# Fitting a minibinder to the ribonuclease P protein component

A surface rich in arginine and lysine poses an awkward problem: a binder has to accommodate flexible, well-hydrated charges while finding something nonpolar to bury between them. Here that surface belonged to the ribonuclease P protein component from Eubacteriales, and the binder was a helical, 74-residue minibinder. The structures were computed rather than measured, so every effect on binding is a prediction too.

Target sequence: MSEFITLKDNRDFSRLYRRGKSFVSPVLVTYVIKNKSDNLRFGITTGKKVGKAVKRTRARRVIRAAYYQLYNDLKPGYDFVFVARSKTPFVKSQKVYDAMKNHLESAGVLKK

Starting binder: MKLTKKDVRAILKKAVKAGASEQQLQELAFALMMQRYLERNGIKSADDLSSEQMQAYFDIFPEFVHGLEEDEDQ

Backbone model:
């Protein structure tokens, strides 16, 4: 249904980790960089401390849900990588949303 | 013989004292942690990483940079 653009190239992830601005909370790390298009693109990574497949799947799901809720408030032309942390699969999805919103506000990429 | 996380941190500290910019430190950290990943996995070059191995590295790097790792020195 939704047509959200994901990062597909390892070079895009590398660029974000090497050159992107990072924002950290107990439940989420957000990397942000300006891209050369009008598109919004995102990727999600999970660390080994997040756990096994079930926990990693939940972490990805709550992160995606937060991003989808904020999508229409974003300025165009940014790439993101959202990094799950060990607590991410264990918190209510609202906590991930709040952390993400805070990070995006700090990055100056929200329209509001 | 193999590069440890303590070695990486020592190199980064030295770079800070030498006046490296935030961008230079971020790139150096990425390169050193990639070197460590290659050594620990017996891989000769980043060009030889599979997509799965590259994804695994992308999961490791932020944990190191943001101080999330336990005392797991090799």
């Amino acid at each position: 249904m939704s047509e959200f653009i994901t990062l597909k190239d390892n070079r895009d992830f590398s660029r974000l980790y090497r050159r992107g601005k990072s924002f950290v909370s107990p439940v989420l790390v957000t990397y942000v960089i300006k891209n050369k298009s009008d598109n919004l693109r995102f990727g999600i990574t999970t660390g080994k401390k997040v756990g096994k497949a079930v926990k990693r799947t939940r972490a990805r799901r709550v992160i995606r849900a937060a991003y989808y809720q904020l999508y229409n408030d974003l300025k165009p032309g940014y790439d993101f990588v959202f990094v799950a942390r060990s607590k991410t699969p264990f918190v209510k999805s609202q906590k991930v949303y709040d952390a993400m919103k805070n990070h995006l506000e700090s990055a100056g990429v929200l329209k509001k | 013989m193999k590069l440890t996380k303590k070695d990486v941190r020592a190199i980064l500290k030295k770079a800070v004292k030498a006046g490296a910019s935030e961008q230079q430190l971020q790139e150096l950290a990425f390169a050193l942690m990639m070197q460590r990943y290659l050594e620990r996995n017996g891989i000769k070059s980043a060009d030889d990483l599979s997509s799965e191995q590259m994804q695994a590295y992308f999961d490791i790097f932020p944990e190191f940079v943001h101080g999330l790792e336990e005392d797991e020195d090799q």

Each round made one change to the working design, meaning the best binder up to that point.

## Round 1: Gln26Leu

Binder Gln26, in helix 2, hydrogen-bonded to the backbone of target Tyr17, Arg18 and Gly20 and rested against the first two. The Gln26Leu variant's predicted affinity sank below the working design's. Leucine only grazed target Arg18, and binder Glu70 lost its salt bridge to target Lys49. Leucine probably offered too little in exchange for the hydrogen bonds.

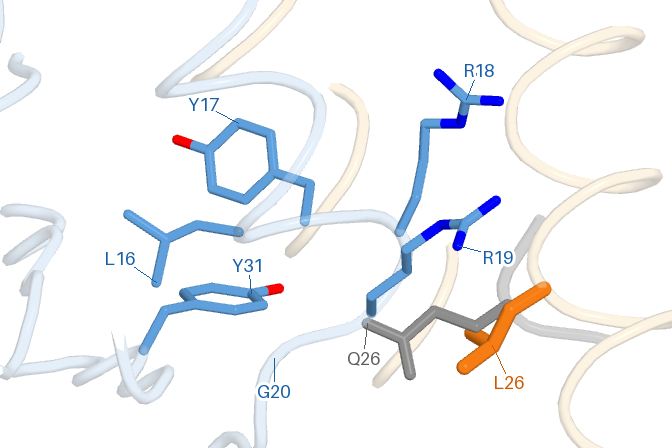
Gln26Leu near target Tyr17, Arg18 and Gly20, with the old side chain gray, the new one orange and target residues blue. Dashes in these pictures mark polar contacts in a single prediction; the text follows the consensus of the predictions, so the two can differ.

## Round 2: Gln26Phe

Gln26Phe put an aromatic ring in place of the same backbone-binding amide. It is worth a look because it didn't move predicted binding. The ring brushed target Tyr17, Arg18, Ser22 and Tyr31, and that wider reach may have offset the missing hydrogen bonds. Glutamine stayed.

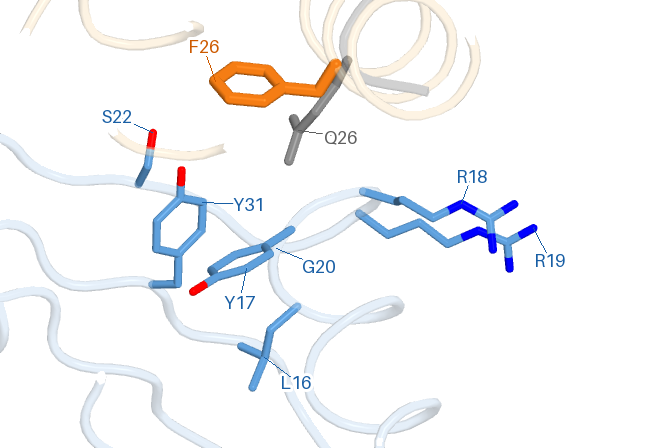
Gln26Phe near target Tyr17, Arg18, Ser22 and Tyr31.

## Round 3: Phe61His

Binder Phe61, in helix 3, lay against target Tyr17. In this binder, Phe61His sharply reduced modelled binding. No reliable bound arrangement emerged, but a smaller, more polar ring plausibly made a poor partner for the tyrosine.

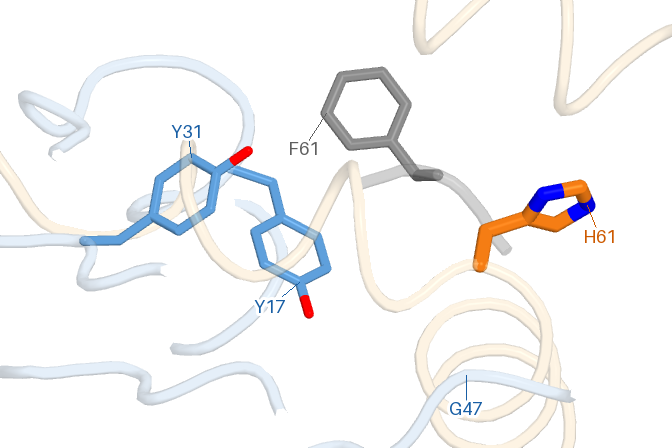
Phe61His laid onto the earlier pose, near target Tyr17 and Tyr31.

## Round 4: Gln26Glu

Gln26Glu swapped the amide that bound the target backbone for a carboxylate of similar shape. Computed affinity fell steeply relative to the working design, and the binder's placement became uncertain. Charged glutamate cannot donate hydrogen bonds and would probably repel backbone carbonyls, a penalty the neutral replacements escaped.

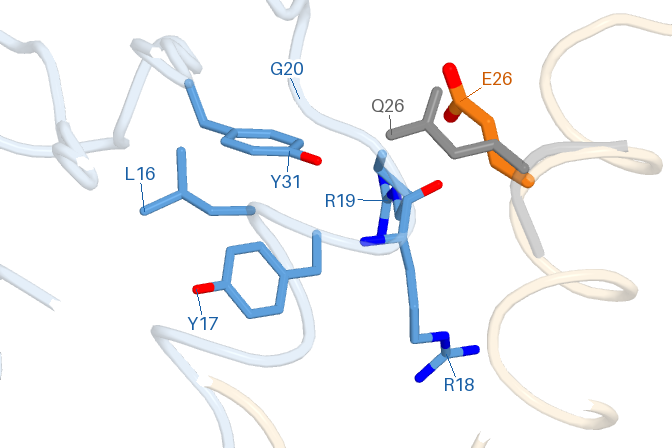
Gln26Glu laid onto the earlier pose, near target Tyr17, Arg18 and Gly20.

## Round 5: Gln23Glu

Binder Gln23, in helix 2, hydrogen-bonded to the backbone of target Arg18 and leaned on Arg19. The Gln23Glu variant's expected affinity dropped far below the working design's. No dependable complex was found. Despite the neighbouring arginines, a carboxylate may have been unwelcome so near the backbone.

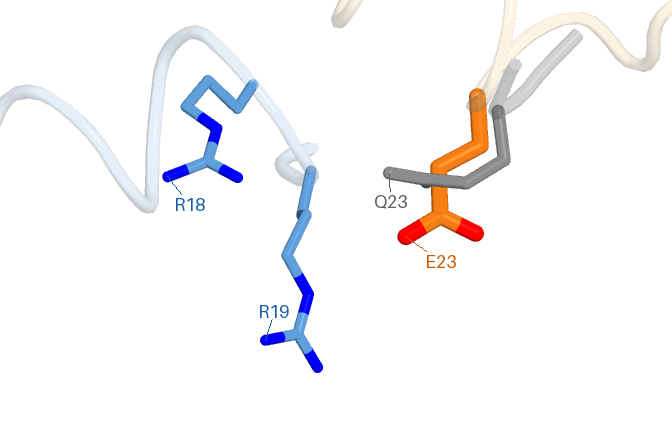
Gln23Glu laid onto the earlier pose, near target Arg18 and Arg19.

## Round 6: Asp59Tyr

Binder Asp59, in helix 3, touched target Thr46 and formed a salt bridge with Arg56. Asp59Tyr left predicted binding about where it was and wasn't kept. Tyrosine lay against target Thr46 and Gly47, perhaps compensating for the lost bridge and for contacts shed by binder Glu63 and Glu70.

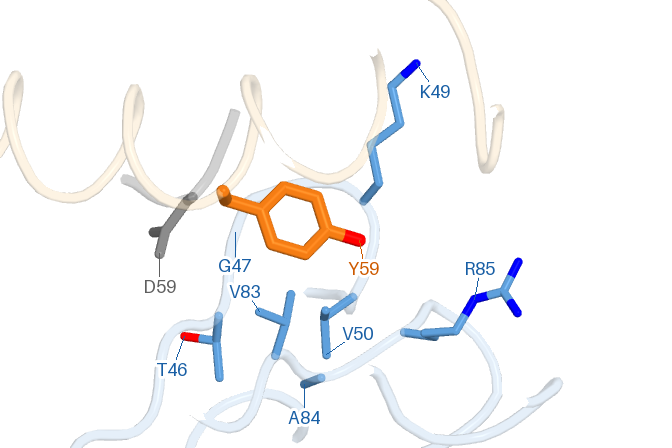
Asp59Tyr near target Thr46 and Gly47.

## Round 7: Gln23Trp

Gln23Trp placed an indole where glutamine had met target Arg18 and Arg19. In this binder, the change greatly reduced computed binding. There was no trustworthy pose to inspect, so poor accommodation of the rigid ring is only a guess.

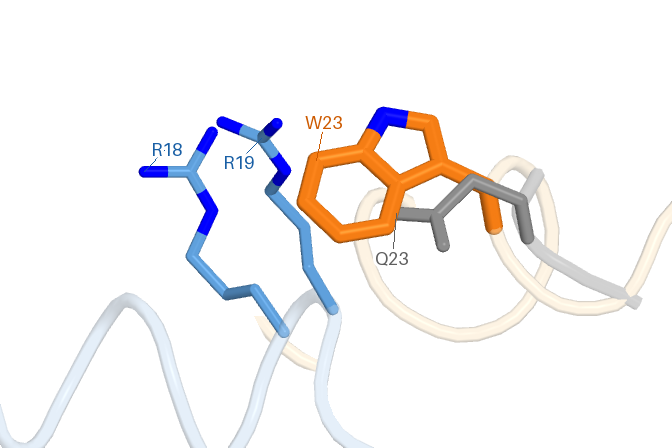
Gln23Trp laid onto the earlier pose, near target Arg18 and Arg19.

## Round 8: Gln26Met

Gln26Met replaced the backbone-binding glutamine with a flexible thioether. Predicted affinity stayed level with the working design, which was retained. Methionine lightly touched target Tyr17, Arg18 and Tyr31, while binder Gln23 lost its hydrogen bond and Glu70 its salt bridge. Like phenylalanine, methionine may have compensated by reaching farther than leucine.

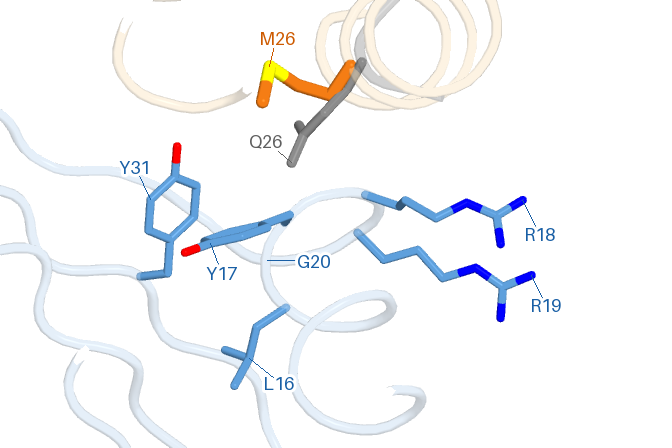
Gln26Met near target Tyr17, Arg18 and Tyr31.

## Round 9: Gln23Arg

Gln23Arg brought positive charge to the position contacting target Arg18 and Arg19. The variant's modelled affinity roughly matched the working design's, and glutamine stayed. The new arginine sat near the like charge of target Arg19. Its flexibility may explain why it was tolerated when tryptophan wasn't, and unlike glutamate it would not repel backbone carbonyls.

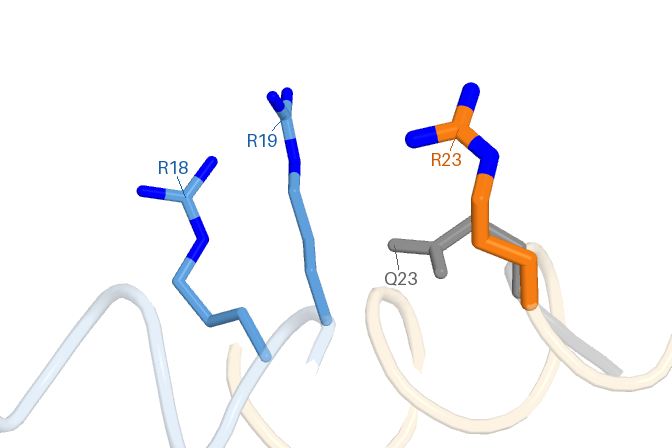
Gln23Arg near target Arg18 and Arg19.

## Round 10: Phe30Leu

Binder Phe30, in helix 2, covered target Ser14, Tyr17 and Arg18. Phe30Leu deserves attention because it severely impaired predicted binding. The variant could not be placed with confidence, suggesting that hydrophobicity alone did not replace the ring's broad, flat face.

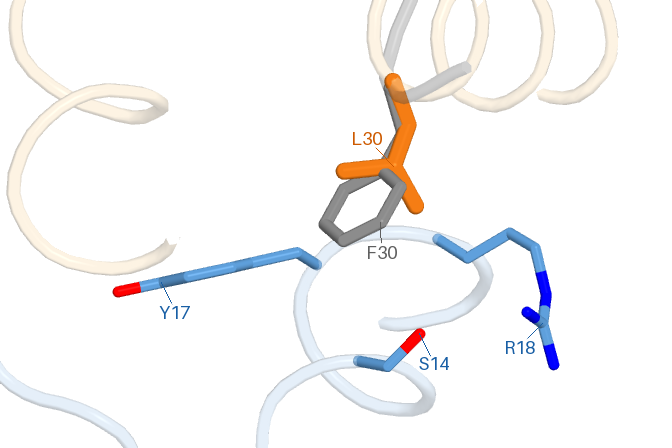
Phe30Leu near target Ser14, Tyr17 and Arg18.

## Round 11: Glu27Gly

Binder Glu27, in helix 2, lay along target Arg18 and paired with its charge. In this binder, Glu27Gly did not appreciably alter computed binding and wasn't adopted. Glycine scarcely reached the arginine, so the salt bridge probably contributed little, as is common when water competes for the charges.

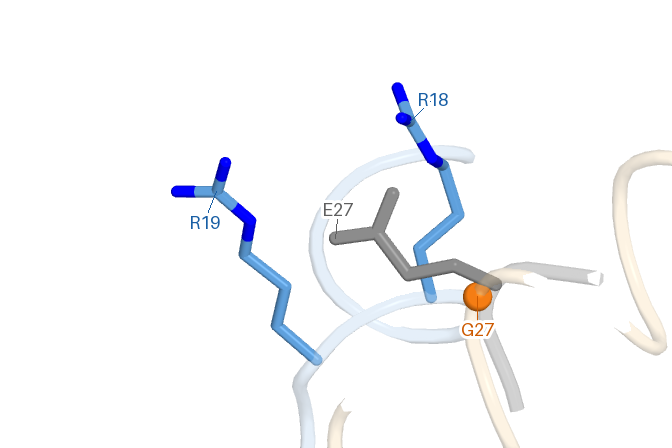
Glu27Gly near target Arg18 and Arg19.

## Round 12: Pro62Trp

Binder Pro62, in helix 3, sat against target Tyr17 and Val83. For the Pro62Trp variant, expected affinity fell far below the working design's. No convincing pose remained, and the indole may simply have been too big for the space.

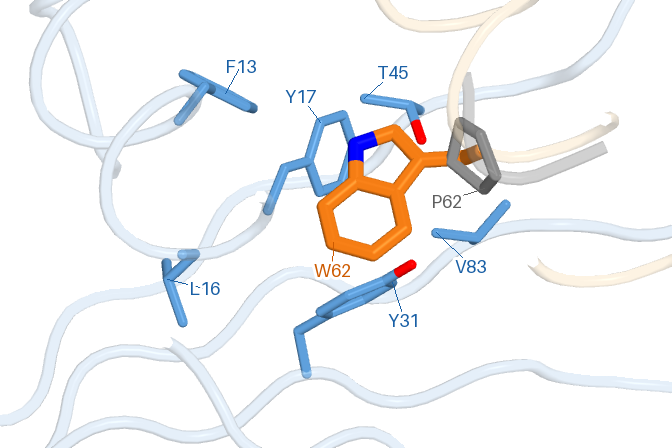
Pro62Trp laid onto the earlier pose, near target Tyr17, Tyr31, Thr45 and Val83.

## Round 13: Ala46Glu

Binder Ala46, in a loop, had no consistent target contact. The Ala46Glu variant's predicted affinity rose above the working design's, and the change was carried forward.

The glutamate itself only skimmed target Ser14. Binder Glu27 lost its bridge to target Arg18 but gained contact with Arg19, binder Asp71 replaced Glu70 as the partner of target Lys49, and binder Glu63 left target Gly47. These exchanges don't clearly explain the gain, though extra negative charge may have suited the basic surface.

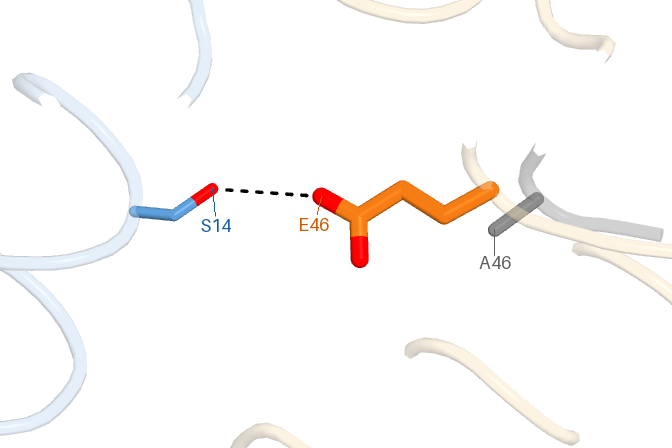
Ala46Glu near target Ser14.

## Round 14: Leu68Glu

Binder Leu68, in a loop, rested on target Arg85. Leu68Glu impaired modelled binding. The binder adopted a different pose, and the glutamate found no lasting partner. Nonpolar contact with the arginine may have been more useful here than an opposite charge.

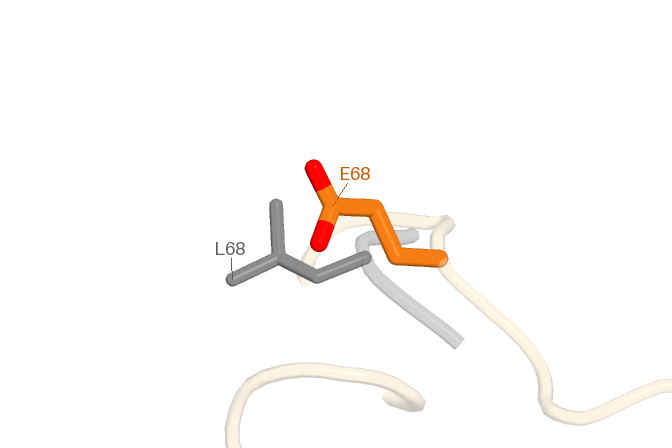
Leu68Glu, with the old binder laid onto the new pose.

## Round 15: Ile60Ala

Binder Ile60, in helix 3, made no persistent contact with the target. In this binder, Ile60Ala reduced predicted binding. Alanine made none either, yet the pose shifted, hinting that isoleucine helped support the binder's own shape.

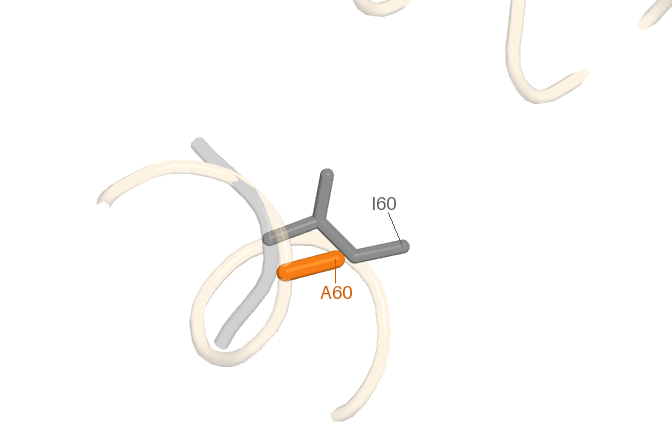
Ile60Ala, with the old binder laid onto the new pose.

## Round 16: Pro62Leu

Pro62Leu replaced the helix 3 proline that touched target Tyr17 and Val83. Computed affinity rose greatly, and this variant became the working design.

Leucine kept both contacts and added target Tyr31 and Thr45. Binder Ser51 gained hydrogen bonds to target Asn10, and binder Glu63 settled against target Lys49, although binder Glu27, Phe30 and Phe58 gave up some contacts. Leucine probably filled space that proline left empty and tryptophan overfilled. Restoring a backbone NH may also have steadied the helix.

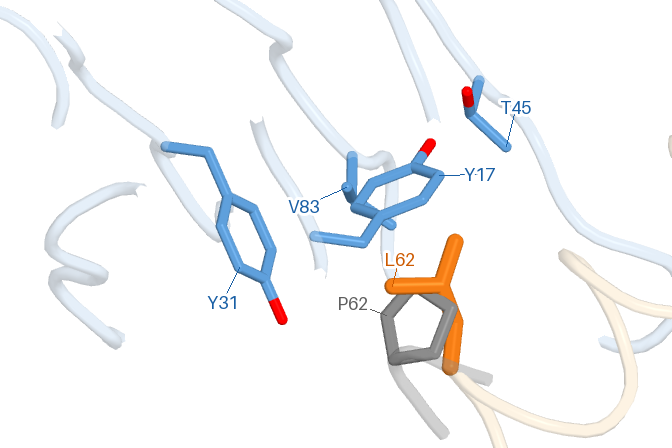
Pro62Leu near target Tyr17, Tyr31, Thr45 and Val83.

## Round 17: Ile60Ala

Ile60Ala came up again, now alongside binder Leu62, with the isoleucine still lacking a regular target partner. The variant's expected affinity stayed level with the working design's, and isoleucine remained. Alanine again formed no steady contact. Perhaps the remodelled interface depended less on support from this position.

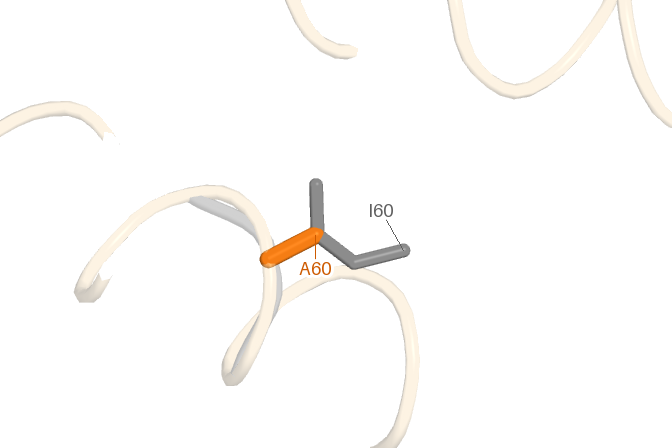
Ile60Ala in close-up, with no target residue near enough to draw.

## Round 18: Gln26Glu

Binder Gln26 still hydrogen-bonded to the backbone of target Tyr17, Arg18 and Gly20. The repeat of Gln26Glu is instructive because it again badly impaired predicted binding. No reliable pose emerged, so better packing elsewhere apparently could not make up for a carboxylate here.

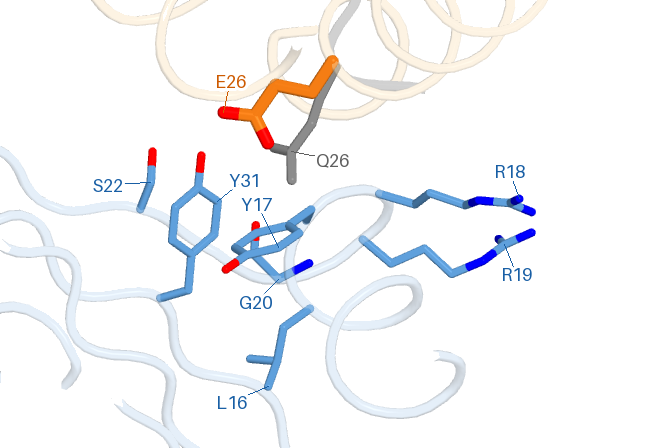
Gln26Glu laid onto the earlier pose, near target Tyr17, Arg18, Gly20 and Ser22.

## Round 19: Val8Ile

Binder Val8, in helix 1, had no stable contact with the target. In this binder, Val8Ile left modelled binding essentially unaltered and wasn't kept. Isoleucine didn't engage the target either, which probably explains the indifference.

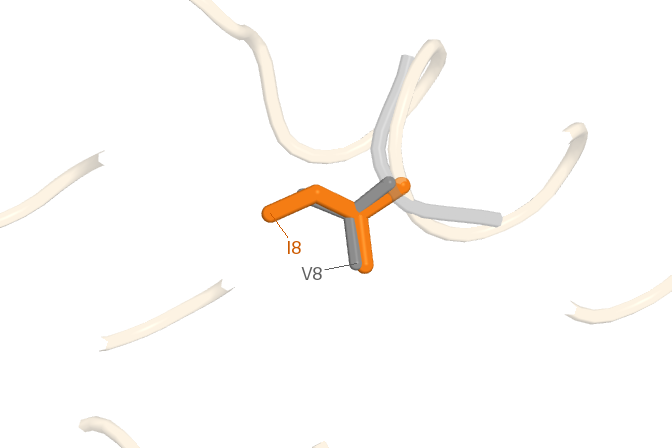
Val8Ile in close-up, with no target residue near enough to draw.

## The resulting design

The best design overall was Ala46Glu + Pro62Leu, predicted to bind far better than the start. In its confidently modelled interface, binder Glu46 formed a salt bridge with target Arg18.

Final binder: MKLTKKDVRAILKKAVKAGASEQQLQELAFALMMQRYLERNGIKSEDDLSSEQMQAYFDIFLEFVHGLEEDEDQ

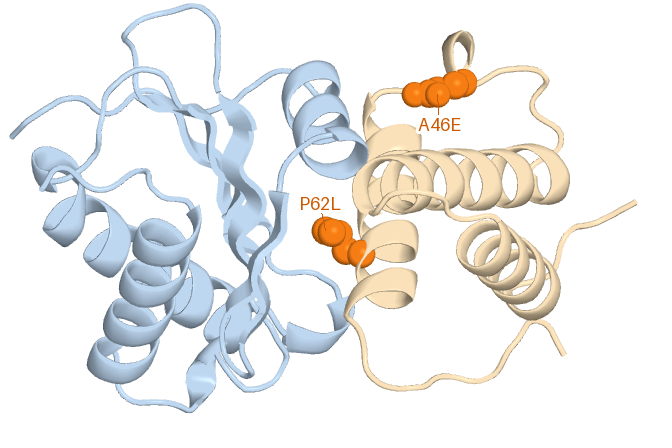
The final complex, with the target pale blue, the binder pale orange and the Ala46Glu + Pro62Leu side chains as orange spheres.

## What this target wants

The predictions favor a hydrophobic cluster around target Tyr17, built from binder Phe30, Phe58, Phe61 and Leu62. They prefer phenylalanine at binder positions 30 and 61 and a medium aliphatic side chain at 62; position 58 was never varied. Around that cluster, they favor an acid at binder position 46 and leucine over glutamate at 68. Binder position 26 suits glutamine, which bonds to the target backbone, although phenylalanine and methionine did about as well. Binder Ser51 and Met54 met target Asn10, and binder His66 met target Tyr31, but their importance went untested.

The predictions argue against glutamate at binder positions 23 and 26, tryptophan at 23 and 62, leucine at 26 and 30, and histidine at 61. Even on this basic surface, they favor added negative charge only where it does not displace backbone hydrogen bonds or useful packing.